Engineer: A valine on a strand of the target, the bacterial sulfurtransferase-like selenium metabolism protein YedF, meets all three binding loops of this nanobody.

The target sequence is: MTLLDLSDLRASLEEKDSATMEVDVRGLNCPLPVIKTKNALDALQDGELTVIIERRDGCENVMRFAAGRGCESRVEERDGLFHVTIRKEQPPREDEHAASPAPAPDAVAASAFGRAAAERVPAATPTTPASTAQKGPVIILITSTRLGSGSDELGTVLMKAFLNTLGEAESRPAQILFLNEGVGLTTEGSEVLDTLCQLERSGVGICSCGTCLDYYHLKDKLRVGVVTNMYDTVNTLLAAANVIKI

The starting nanobody is: QVQLVESGGGSVQAGGSLRLSCAASGNISDGYIIGWFRQAPGKEREGVAALQVGYDKPYYADSVKGRFTVSLDNAKNTVYLQMNSLKPEDTALYYCAALPPSFFGGIFNAEGYDYWGQGTQVTVSA

Predicted complex (target, then binder):
Amino acid sequence: MTLLDLSDLRASLEEKDSATMEVDVRGLNCPLPVIKTKNALDALQDGELTVIIERRDGCENVMRFAAGRGCESRVEERDGLFHVTIRKEQPPREDEHAASPAPAPDAVAASAFGRAAAERVPAATPTTPASTAQKGPVIILITSTRLGSGSDELGTVLMKAFLNTLGEAESRPAQILFLNEGVGLTTEGSEVLDTLCQLERSGVGICSCGTCLDYYHLKDKLRVGVVTNMYDTVNTLLAAANVIKI
Amino acid sequence: QVQLVESGGGSVQAGGSLRLSCAASGNISDGYIIGWFRQAPGKEREGVAALQVGYDKPYYADSVKGRFTVSLDNAKNTVYLQMNSLKPEDTALYYCAALPPSFFGGIFNAEGYDYWGQGTQVTVSA
């Protein structure tokens, strides 16, 4: 019976606090909080988007996403929840090629790639025919304390053997990412802490999911490496030349 | 953009203490790593201590564990390195550096850090 008028819908959205949109991402698993934020921000012409988030790491993910889009954001903590407000200004028309907000590729490449990816720098002299271009970072993704499925006892032994052997390998991953149950390997009581510390000293990034640490009540028990979040994890995995999940 | 300014360097006798400061300006958010590096004459730059913003988690090189303490004052946006029981081998130019989230490599891998201070000299005499 009622004809949907797009002008009325826009006016209704703008009447709600001057083009304020609201997105509730409580209870959503990664990567959905960022995806829903992206979709809502893309739908907003200009104005403010408020994202309601229950966890600090999700809040950080959304704020980092907003910064990557060149948007200013602020956070307010209310009733144990985070309300991230993202301000979007309408860009110029597309045919004018609004100033690109993407200076980051050069800066990131210069910092993470040109200077930090020095593995090829120390060996830049020799030309090896089949040495091939080891071209980018390798990441190992670990989601369990056991390697493989089957016997829990064997899986535990295999994981320890894998990490010990990795410490002796000719090449190293750029990073080992620990998610879900895998955060049990970087925390107090783990049999592989010494091995992981040696890997970290050799230049390997050791990163543990903050949401996962919180879930297992392990945040204050992290003994090696740093905390990461799902937004940074996704960006790191997408930037990797190769991801090895075990 | 992040800018870092170190201060607090100086000369001290072995066994003494110094506190270095790293005043940060710009957009530093949770997840950044603020690291202290040092470079002695004729040596490579090496990681000394680091702190991950927002997680209250310090990290130390083995050579300084138990002697150095890194901390953050959020109100002043300043990272401190308290250096106790100083030894002559601690003599170096000390740098503060910032590592954005989504990095590759270890936290003491200097080549991964995007932002650097100018350095402050620490000299420990026998």
């Amino acid at each position: 019976m009622t004809l949907l008028d797009l002008s009325d819908l826009r006016a209704s959205l703008e009447e709600k606090d001057s083009a304020t949109m609201e997105v509730d991402v409580r209870g959503l698993n990664c990567p959905l909080p960022v995806i829903k934020t992206k979709n809502a921000l893309d739908a907003l012409q200009d104005g403010e988007l408020t994202v309601i988030i229950e966890r600090r790491d999700g809040c950080e993910n959304v704020m980092r996403f907003a910064a990557g889009r060149g948007c200013e954001s602020r956070v307010e903590e209310r009733d144990g929840l985070f309300h991230v407000t993202i301000r979007k200004e309408q860009p110029p028309r597309e045919d004018e090629h609004a100033a690109s907000p993407a200076p980051a590729p050069d800066a990131v490449a210069a910092s993470a790639f040109g200077r930090a990816a020095a593995e090829r720098v120390p060996a830049a002299t020799p030309t090896t025919p089949a040495s091939t271009a080891q071209k980018g970072p390798v990441i190992i993704l670990i989601t369990s304390t056991r390697l493989g499925s089957g016997s829990d006892e064997l899986g535990t032994v295999l994981m320890k053997a894998f990490l010990n052997t990795l410490g002796e390998a000719e090449s190293r991953p750029a990073q080992i990412l620990f998610l879900n149950e895998g955060v049990g390997l970087t925390t107090e009581g783990s049999e592989v802490l010494d091995t992981l510390c040696q890997l970290e000293r050799s230049g390997v990034g050791i990163c543990s999911c903050g949401t996962c640490l919180d879930y297992y009540h392990l945040k204050d028990k992290l003994r090696v490496g740093v905390v990461t979040n799902m937004y940074d994890t996704v960006n790191t995995l997408l930037a990797a030349a190769n991801v090895i999940k075990i | 953009q992040v800018q870092l300014v170190e201060s607090g360097g100086g000369s001290v006798q072995a066994g003494g203490s110094l506190r270095l400061s790293c005043a940060a300006s710009g957009n530093i958010s949770d997840g950044y790593i603020i690291g202290w590096f040092r470079q002695a004459p004729g040596k490579e730059r090496e990681g000394v201590a680091a702190l991950q913003v927002g997680y209250d988690k310090p990290y130390y090189a083995d050579s300084v564990k138990g002697r150095f303490t890194v901390s953050l004052d959020n109100a002043k946006n300043t990272v401190y390195l308290q250096m106790n029981s100083l030894k002559p081998e601690d003599t170096a130019l000390y740098y503060c550096a910032a590592l954005p989230p989504s990095f590759f490599g270890g936290i003491f891998n200097a080549e991964g850090y995007d932002y650097w201070g100018q350095g402050t000299q620490v000299t420990v005499s026998a």

Numbering is sequential along each chain, with no antibody scheme. How do they fit together?

Analyst: Every structure and binding change here is a computed prediction, not an observation. That valine is Val226, and the binder's Ile33, Tyr59 and Phe103 rest against it. In CDR2, Gln52, Lys57 and Tyr59 hydrogen-bond to the target backbone at Val227, Leu222 and Gly225. In CDR3, Phe104 lies among the target's Pro137, Ile139, Ala174, Thr236 and Ala239, while Gly105 and Gly106 form backbone-to-backbone hydrogen bonds. Framework Asp62 makes a salt bridge with target Arg201.

Engineer: Each candidate is compared with the parent sequence, the best design so far. What does P101G in CDR3 do?

Analyst: It is predicted to be harmless. The proline only grazes target Asp232, and glycine just brushes Asp232 and Thr228. The pose shifts, with Phe103 reaching target Cys207 and Phe104 reaching Ala240, but binder Lys65 nears the similarly charged Arg201. These effects may cancel. The parent sequence stays.

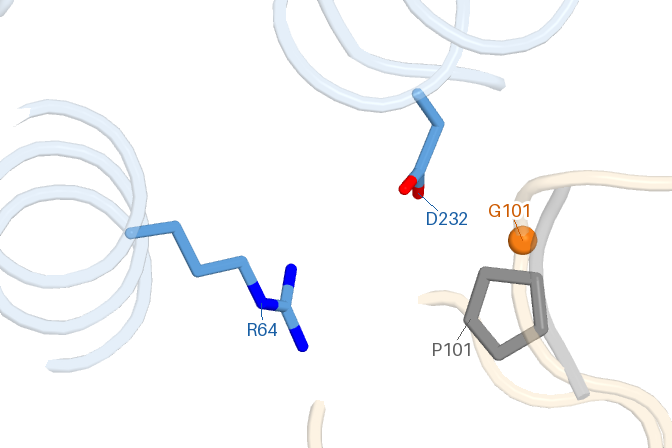
P101G is shown with target Arg64 and Asp232, with the old side chain gray, the new orange and target residues blue. These views use one predicted model apiece and draw its polar contacts as dashes; only those that persist from model to model count as bonds in the text.

Engineer: And D114L, farther along CDR3?

Analyst: Predicted affinity is about the same. Neither aspartate nor leucine has a lasting target contact, which probably explains why removing the charge matters little. Binder Gln52 gains packing on Val226 as the pose adjusts, but the change is not kept.

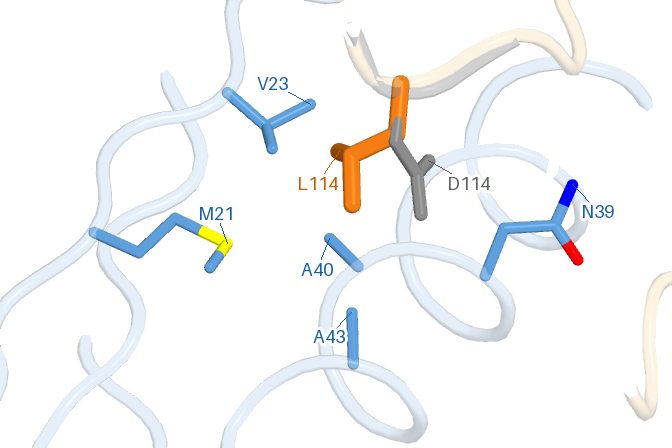
D114L is shown with target Met21, Val23, Asn39, Ala40 and Ala43, the old binder overlaid on the new pose.

Engineer: What about F104Y with F108L, both in CDR3?

Analyst: The pair is predicted to destabilize the complex and is dropped. One change adds a hydroxyl to the ring in the largely nonpolar pocket around target Ile139; the other removes a ring with no stable contact. The candidate has no reliable pose, so I cannot assign the cause.

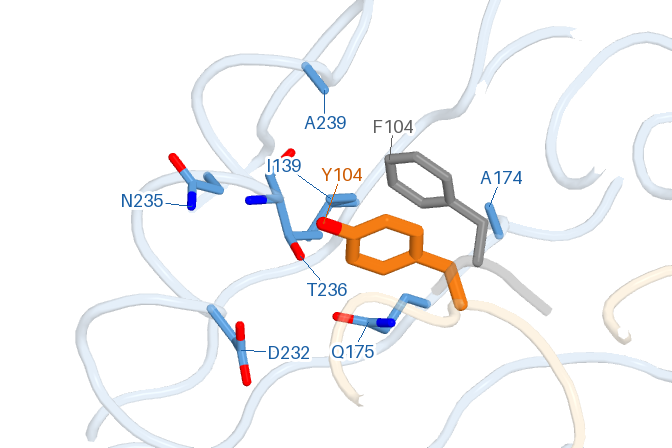
F104Y is overlaid on the earlier pose near target Ile139, Ala174, Thr236 and Ala239.

Engineer: How does K57L in CDR2 fare with G112F in CDR3?

Analyst: Predicted affinity holds level. Leucine still packs against target Leu222, giving up lysine's backbone hydrogen bond but also removing a positive charge near Arg223. Phe112 only skims target Gly203. In the shifted pose, Phe104 loses Ala239 and Gly105 loses its bond to Ala174. Gains and losses may offset each other, and neither change is adopted.

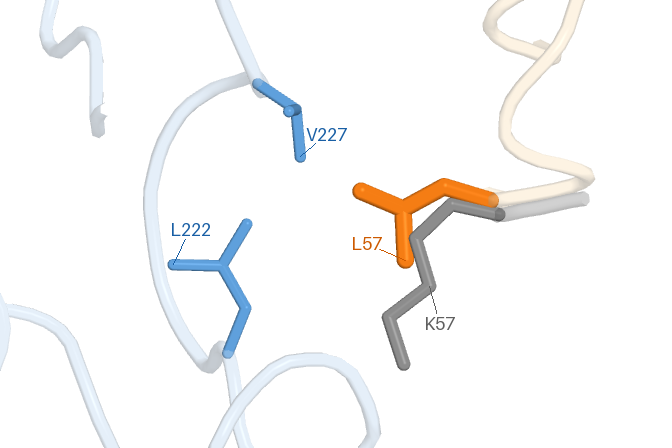
K57L is shown with target Leu222 and Val227, the old binder overlaid on the new pose.

Engineer: What happens with Y59H in CDR2?

Analyst: Predicted affinity rises, and this becomes the parent sequence. Tyrosine hydrogen-bonds to the backbone of target Gly225 and packs on Gly225 and Val226, whereas the smaller histidine hardly reaches either. The pose moves, but the contacts do not explain the gain.

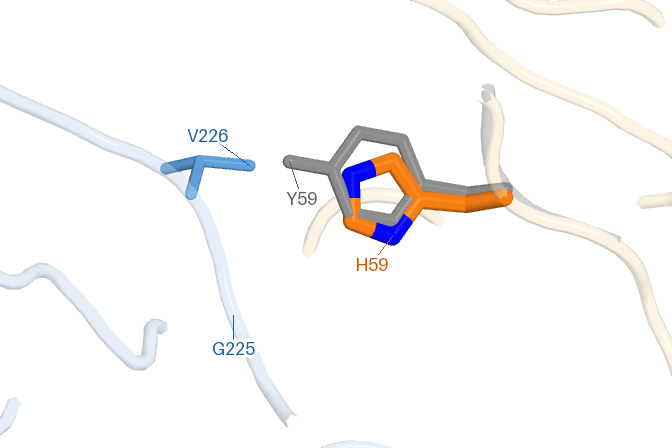
Y59H is shown with target Gly225 and Val226, the old binder overlaid on the new pose.

Engineer: Now Y55W in CDR2 with G105N in CDR3?

Analyst: They are predicted to be very harmful, and are discarded. In the parent sequence, Tyr55 lies against target Lys219 and Val227, and Gly105 bonds to the backbone of Ala174. Tryptophan may be too broad, or asparagine may crowd a close backbone approach. With no dependable pose, both remain guesses.

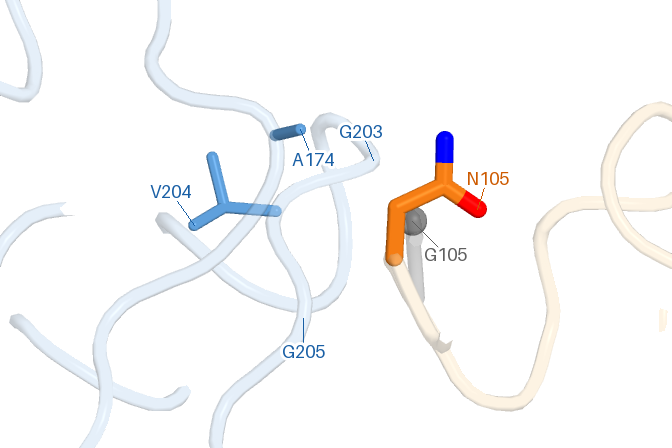
G105N is shown with target Ala174, Gly203, Val204 and Gly205.

Engineer: Suppose Y55W comes with Q52M instead, also in CDR2?

Analyst: Predicted affinity is again far lower, so the parent sequence stands. No convincing pose emerges. Gln52 packs on target Val226 and hydrogen-bonds to the Val227 backbone, and methionine lacks the amide for that bond. Tryptophan is common to both candidates, which makes it suspect without isolating it.

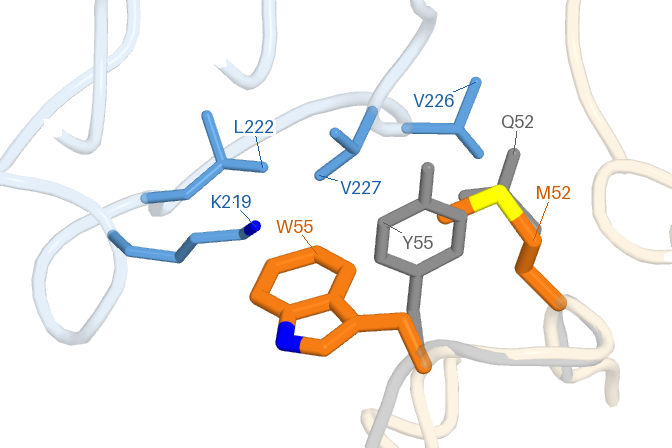
Y55W and Q52M are overlaid on the earlier pose near target Lys219, Leu222, Val226 and Val227.

Engineer: What does G112T do in CDR3?

Analyst: It is predicted to stabilize the complex and is carried forward. Neither residue holds a target contact, but the pose changes: binder Ile107 now packs on target Glu200 and Val226, and Ser102 bonds to the Asp232 backbone. Threonine is less flexible than glycine, so it may help indirectly by shaping the loop.

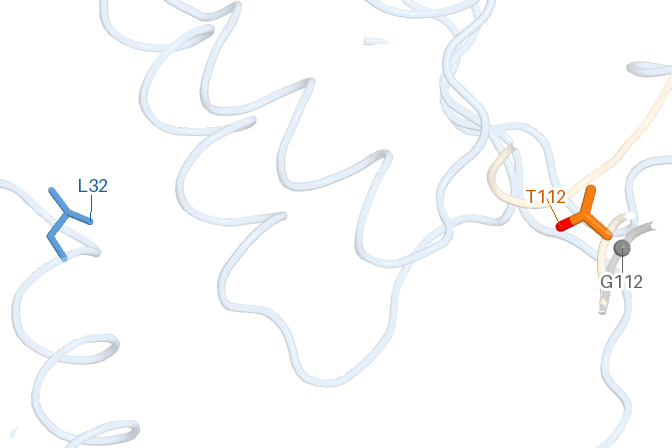
G112T is shown with target Leu32.

Engineer: And K57E in CDR2 with I107F in CDR3?

Analyst: This candidate is far inferior by the score and is set aside. It has no trustworthy pose. Lys57 rests on target Leu222, where a carboxylate may be a poor partner, and Ile107 fits against Glu200 and Val226, where a phenyl ring may lack room. Either could be responsible.

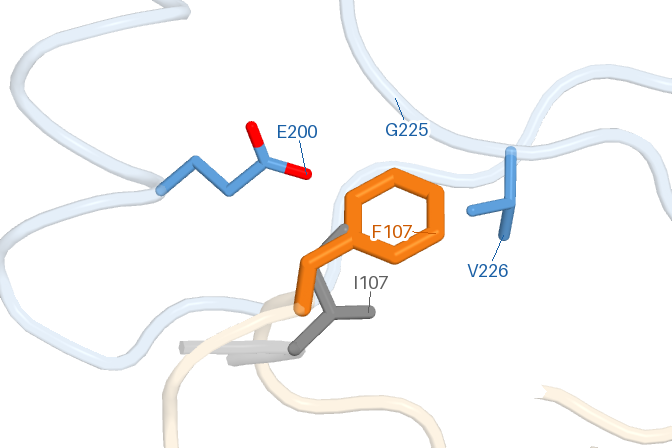
I107F is overlaid on the earlier pose near target Glu200, Gly225 and Val226.

Engineer: What about I33F in CDR1 with N109S in CDR3?

Analyst: Predicted affinity falls sharply, and neither is kept. Phe33 packs on target Val226 as isoleucine does. Asn109 lightly touches target Glu200 through Gly203, and serine only Gly203. Although His59 gains Val226 in the altered pose, Gln52 loses both Val226 and its bond to Val227, and Tyr55 leaves Val227. The larger ring may displace CDR2, though the changes are not separated.

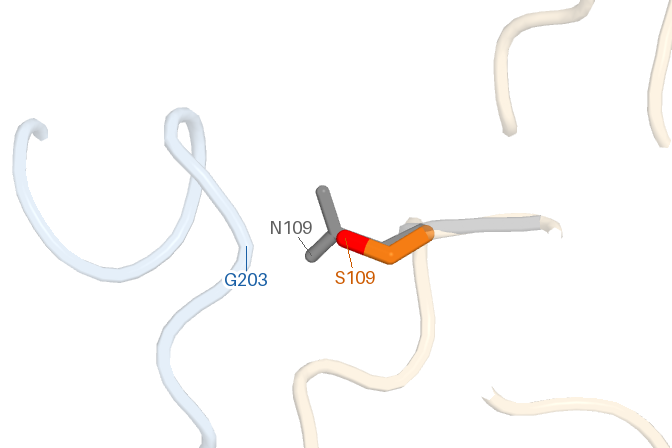
N109S is shown with target Gly203, the old binder overlaid on the new pose.

Engineer: How does K57L do alongside F108Y?

Analyst: Predicted affinity is higher, and both join the parent sequence. Leucine offers target Leu222 a nonpolar partner. Phe108 only grazes target Glu200, whereas tyrosine packs on Glu200 and Arg201, plausibly because a more polar ring suits that charged helix. The binder resettles, and His59 now packs on Gly225 and bonds to its backbone. Against that, Ser102 loses its Asp232 bond and Lys65 approaches Arg201. Neither change can take sole credit.

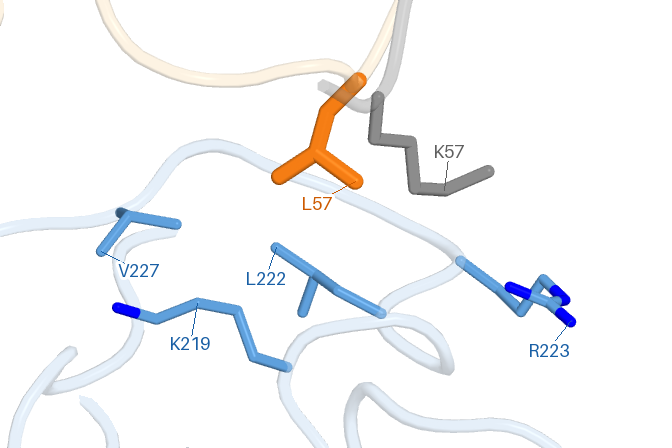
K57L is shown with target Lys219, Leu222, Arg223 and Val227.

Engineer: What does Q52L do on its own?

Analyst: It is predicted to destabilize the complex greatly, so glutamine stays. The pose shifts, and leucine preserves the packing on target Val226 and Val227 but cannot hydrogen-bond to the Val227 backbone. That suggests the polar bond matters, and nonpolar contact does not replace it.

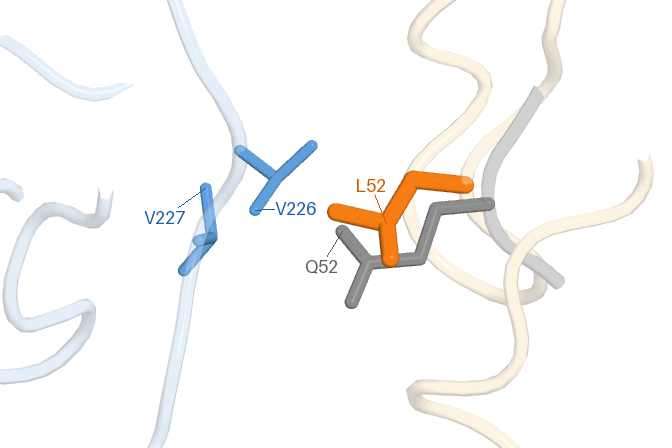
Q52L is shown with target Val226 and Val227, the old binder overlaid on the new pose.

Engineer: And P101I together with F104Y?

Analyst: Predicted affinity is much lower, and the pair is dropped. Pro101 packs on target Asp232 in this parent sequence; isoleucine meets Thr228 instead as the pose moves. Tyr104 keeps most pocket contacts, losing Ala239 and adding a bond to the Thr236 backbone. Replacing proline could reshape the loop, but this candidate cannot separate the effects.

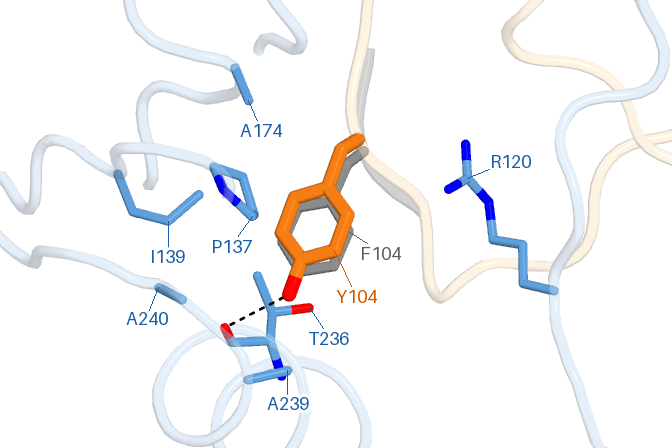
F104Y is shown with target Pro137, Ile139, Ala174 and Thr236, the old binder overlaid on the new pose.

Engineer: Then what about F104Y alone?

Analyst: It is predicted to be harmless, with no gain to carry forward. In a shifted pose, tyrosine trades packing on target Ala239 for hydrogen bonds to the Thr236 and Ala240 backbones, apparently an even exchange. That points to P101I, alone or in combination, for the previous loss.

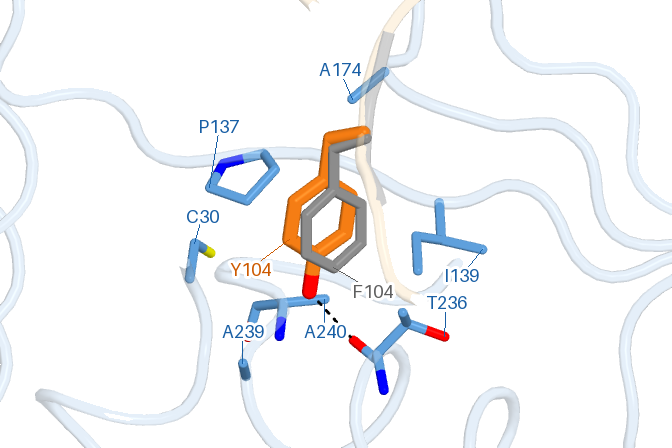
F104Y is shown with target Thr236, Ala239 and Ala240, the old binder overlaid on the new pose.

Engineer: What does S102G do in CDR3?

Analyst: Predicted affinity is essentially unchanged, and serine stays. Here it only brushes target Asp232, Asn235 and Thr236, and glycine still skims Asp232 and Thr236. With its hydrogen bond already gone, serine seems to contribute little.

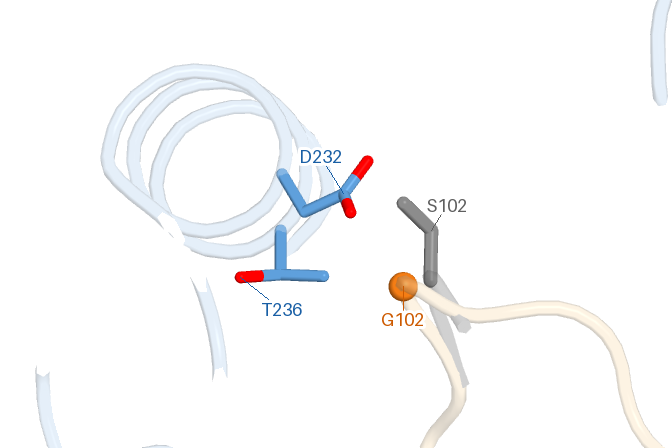
S102G is shown with target Asp232 and Thr236, the old binder overlaid on the new pose.

Engineer: How about Q52Y?

Analyst: That change is predicted to be very harmful and is not adopted. No reliable pose forms. Tyrosine can hydrogen-bond, but its rigid ring probably cannot place the hydroxyl where glutamine's amide meets the backbone of target Val227.

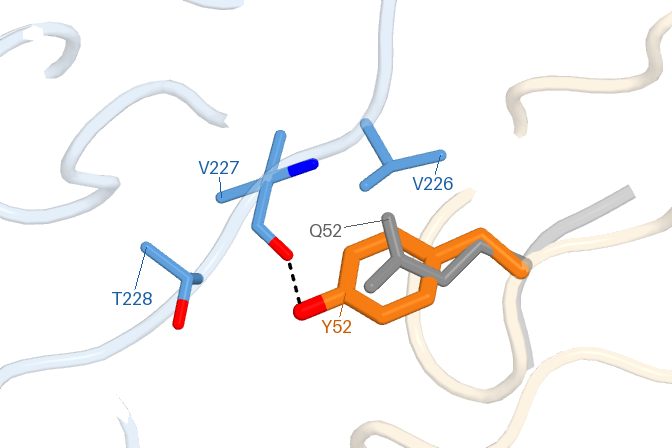
Q52Y is shown with target Val226, Val227 and Thr228.

Engineer: And F104Y with I107V?

Analyst: The candidate is inferior by the score, so the parent sequence stays. Tyr104 again loses target Ala239 and bonds to the Thr236 backbone. Valine, a carbon shorter than isoleucine, scarcely reaches Glu200 and Val226, and Pro101 loses its packing on Asp232 as the pose moves. Since F104Y alone is neutral, the shorter side chain is the likelier cause.

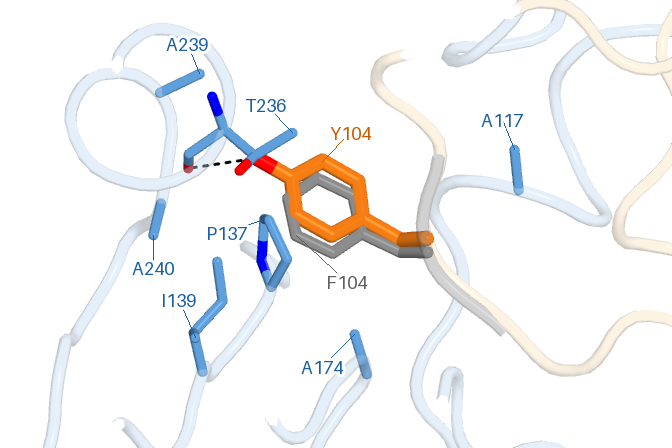
F104Y is shown with target Ile139, Ala174, Thr236 and Ala240, the old binder overlaid on the new pose.

Engineer: Which design comes out best overall?

Analyst: The one carrying K57L, Y59H, F108Y and G112T. Its predicted affinity is far higher than the starting design's, and its interface is modelled with confidence.

Its sequence is: QVQLVESGGGSVQAGGSLRLSCAASGNISDGYIIGWFRQAPGKEREGVAALQVGYDLPHYADSVKGRFTVSLDNAKNTVYLQMNSLKPEDTALYYCAALPPSFFGGIYNAETYDYWGQGTQVTVSA

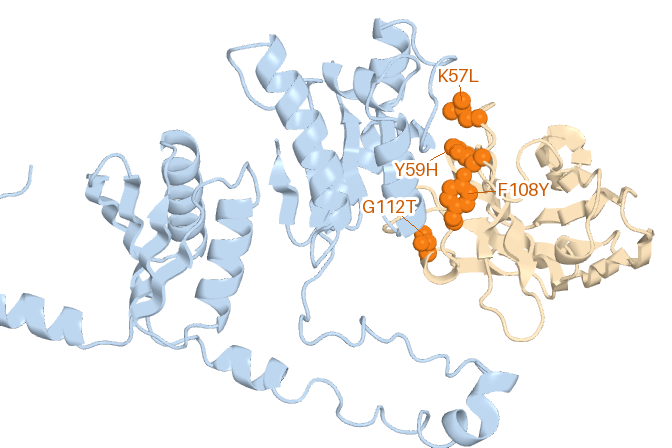
The whole final complex is shown with the target pale blue, the binder pale orange and side chains that differ from the start as orange spheres.

Engineer: So what does this target want from a binder?

Analyst: The predictions favor nonpolar packing around target Val226, combined with hydrogen bonds to the target backbone. Binder Ile33, Phe103 and Ile107 supply packing, while Gln52 bonds to Val227 and His59 to Gly225. Glutamine is the clearest preference, since leucine and tyrosine each cause a large predicted loss. The pocket around target Ile139 takes an aromatic ring at binder position 104, phenylalanine or tyrosine, followed by Gly105 and Gly106 for close backbone pairing.

At the edges, the predictions favor Leu57 against target Leu222 together with Tyr108 against Glu200 and Arg201, and the binder's Asp62 retains its salt bridge to Arg201. Thr112 seems to help through loop shape, while positions 102 and 114 tolerate the changes tried.

The predictions argue against losing the amide at binder position 52 and, less directly, against isoleucine at 101 or valine at 107. Bulkier residues at 33, 55, 105 and 107, and glutamate at 57, also call for caution, though each appears only in paired changes.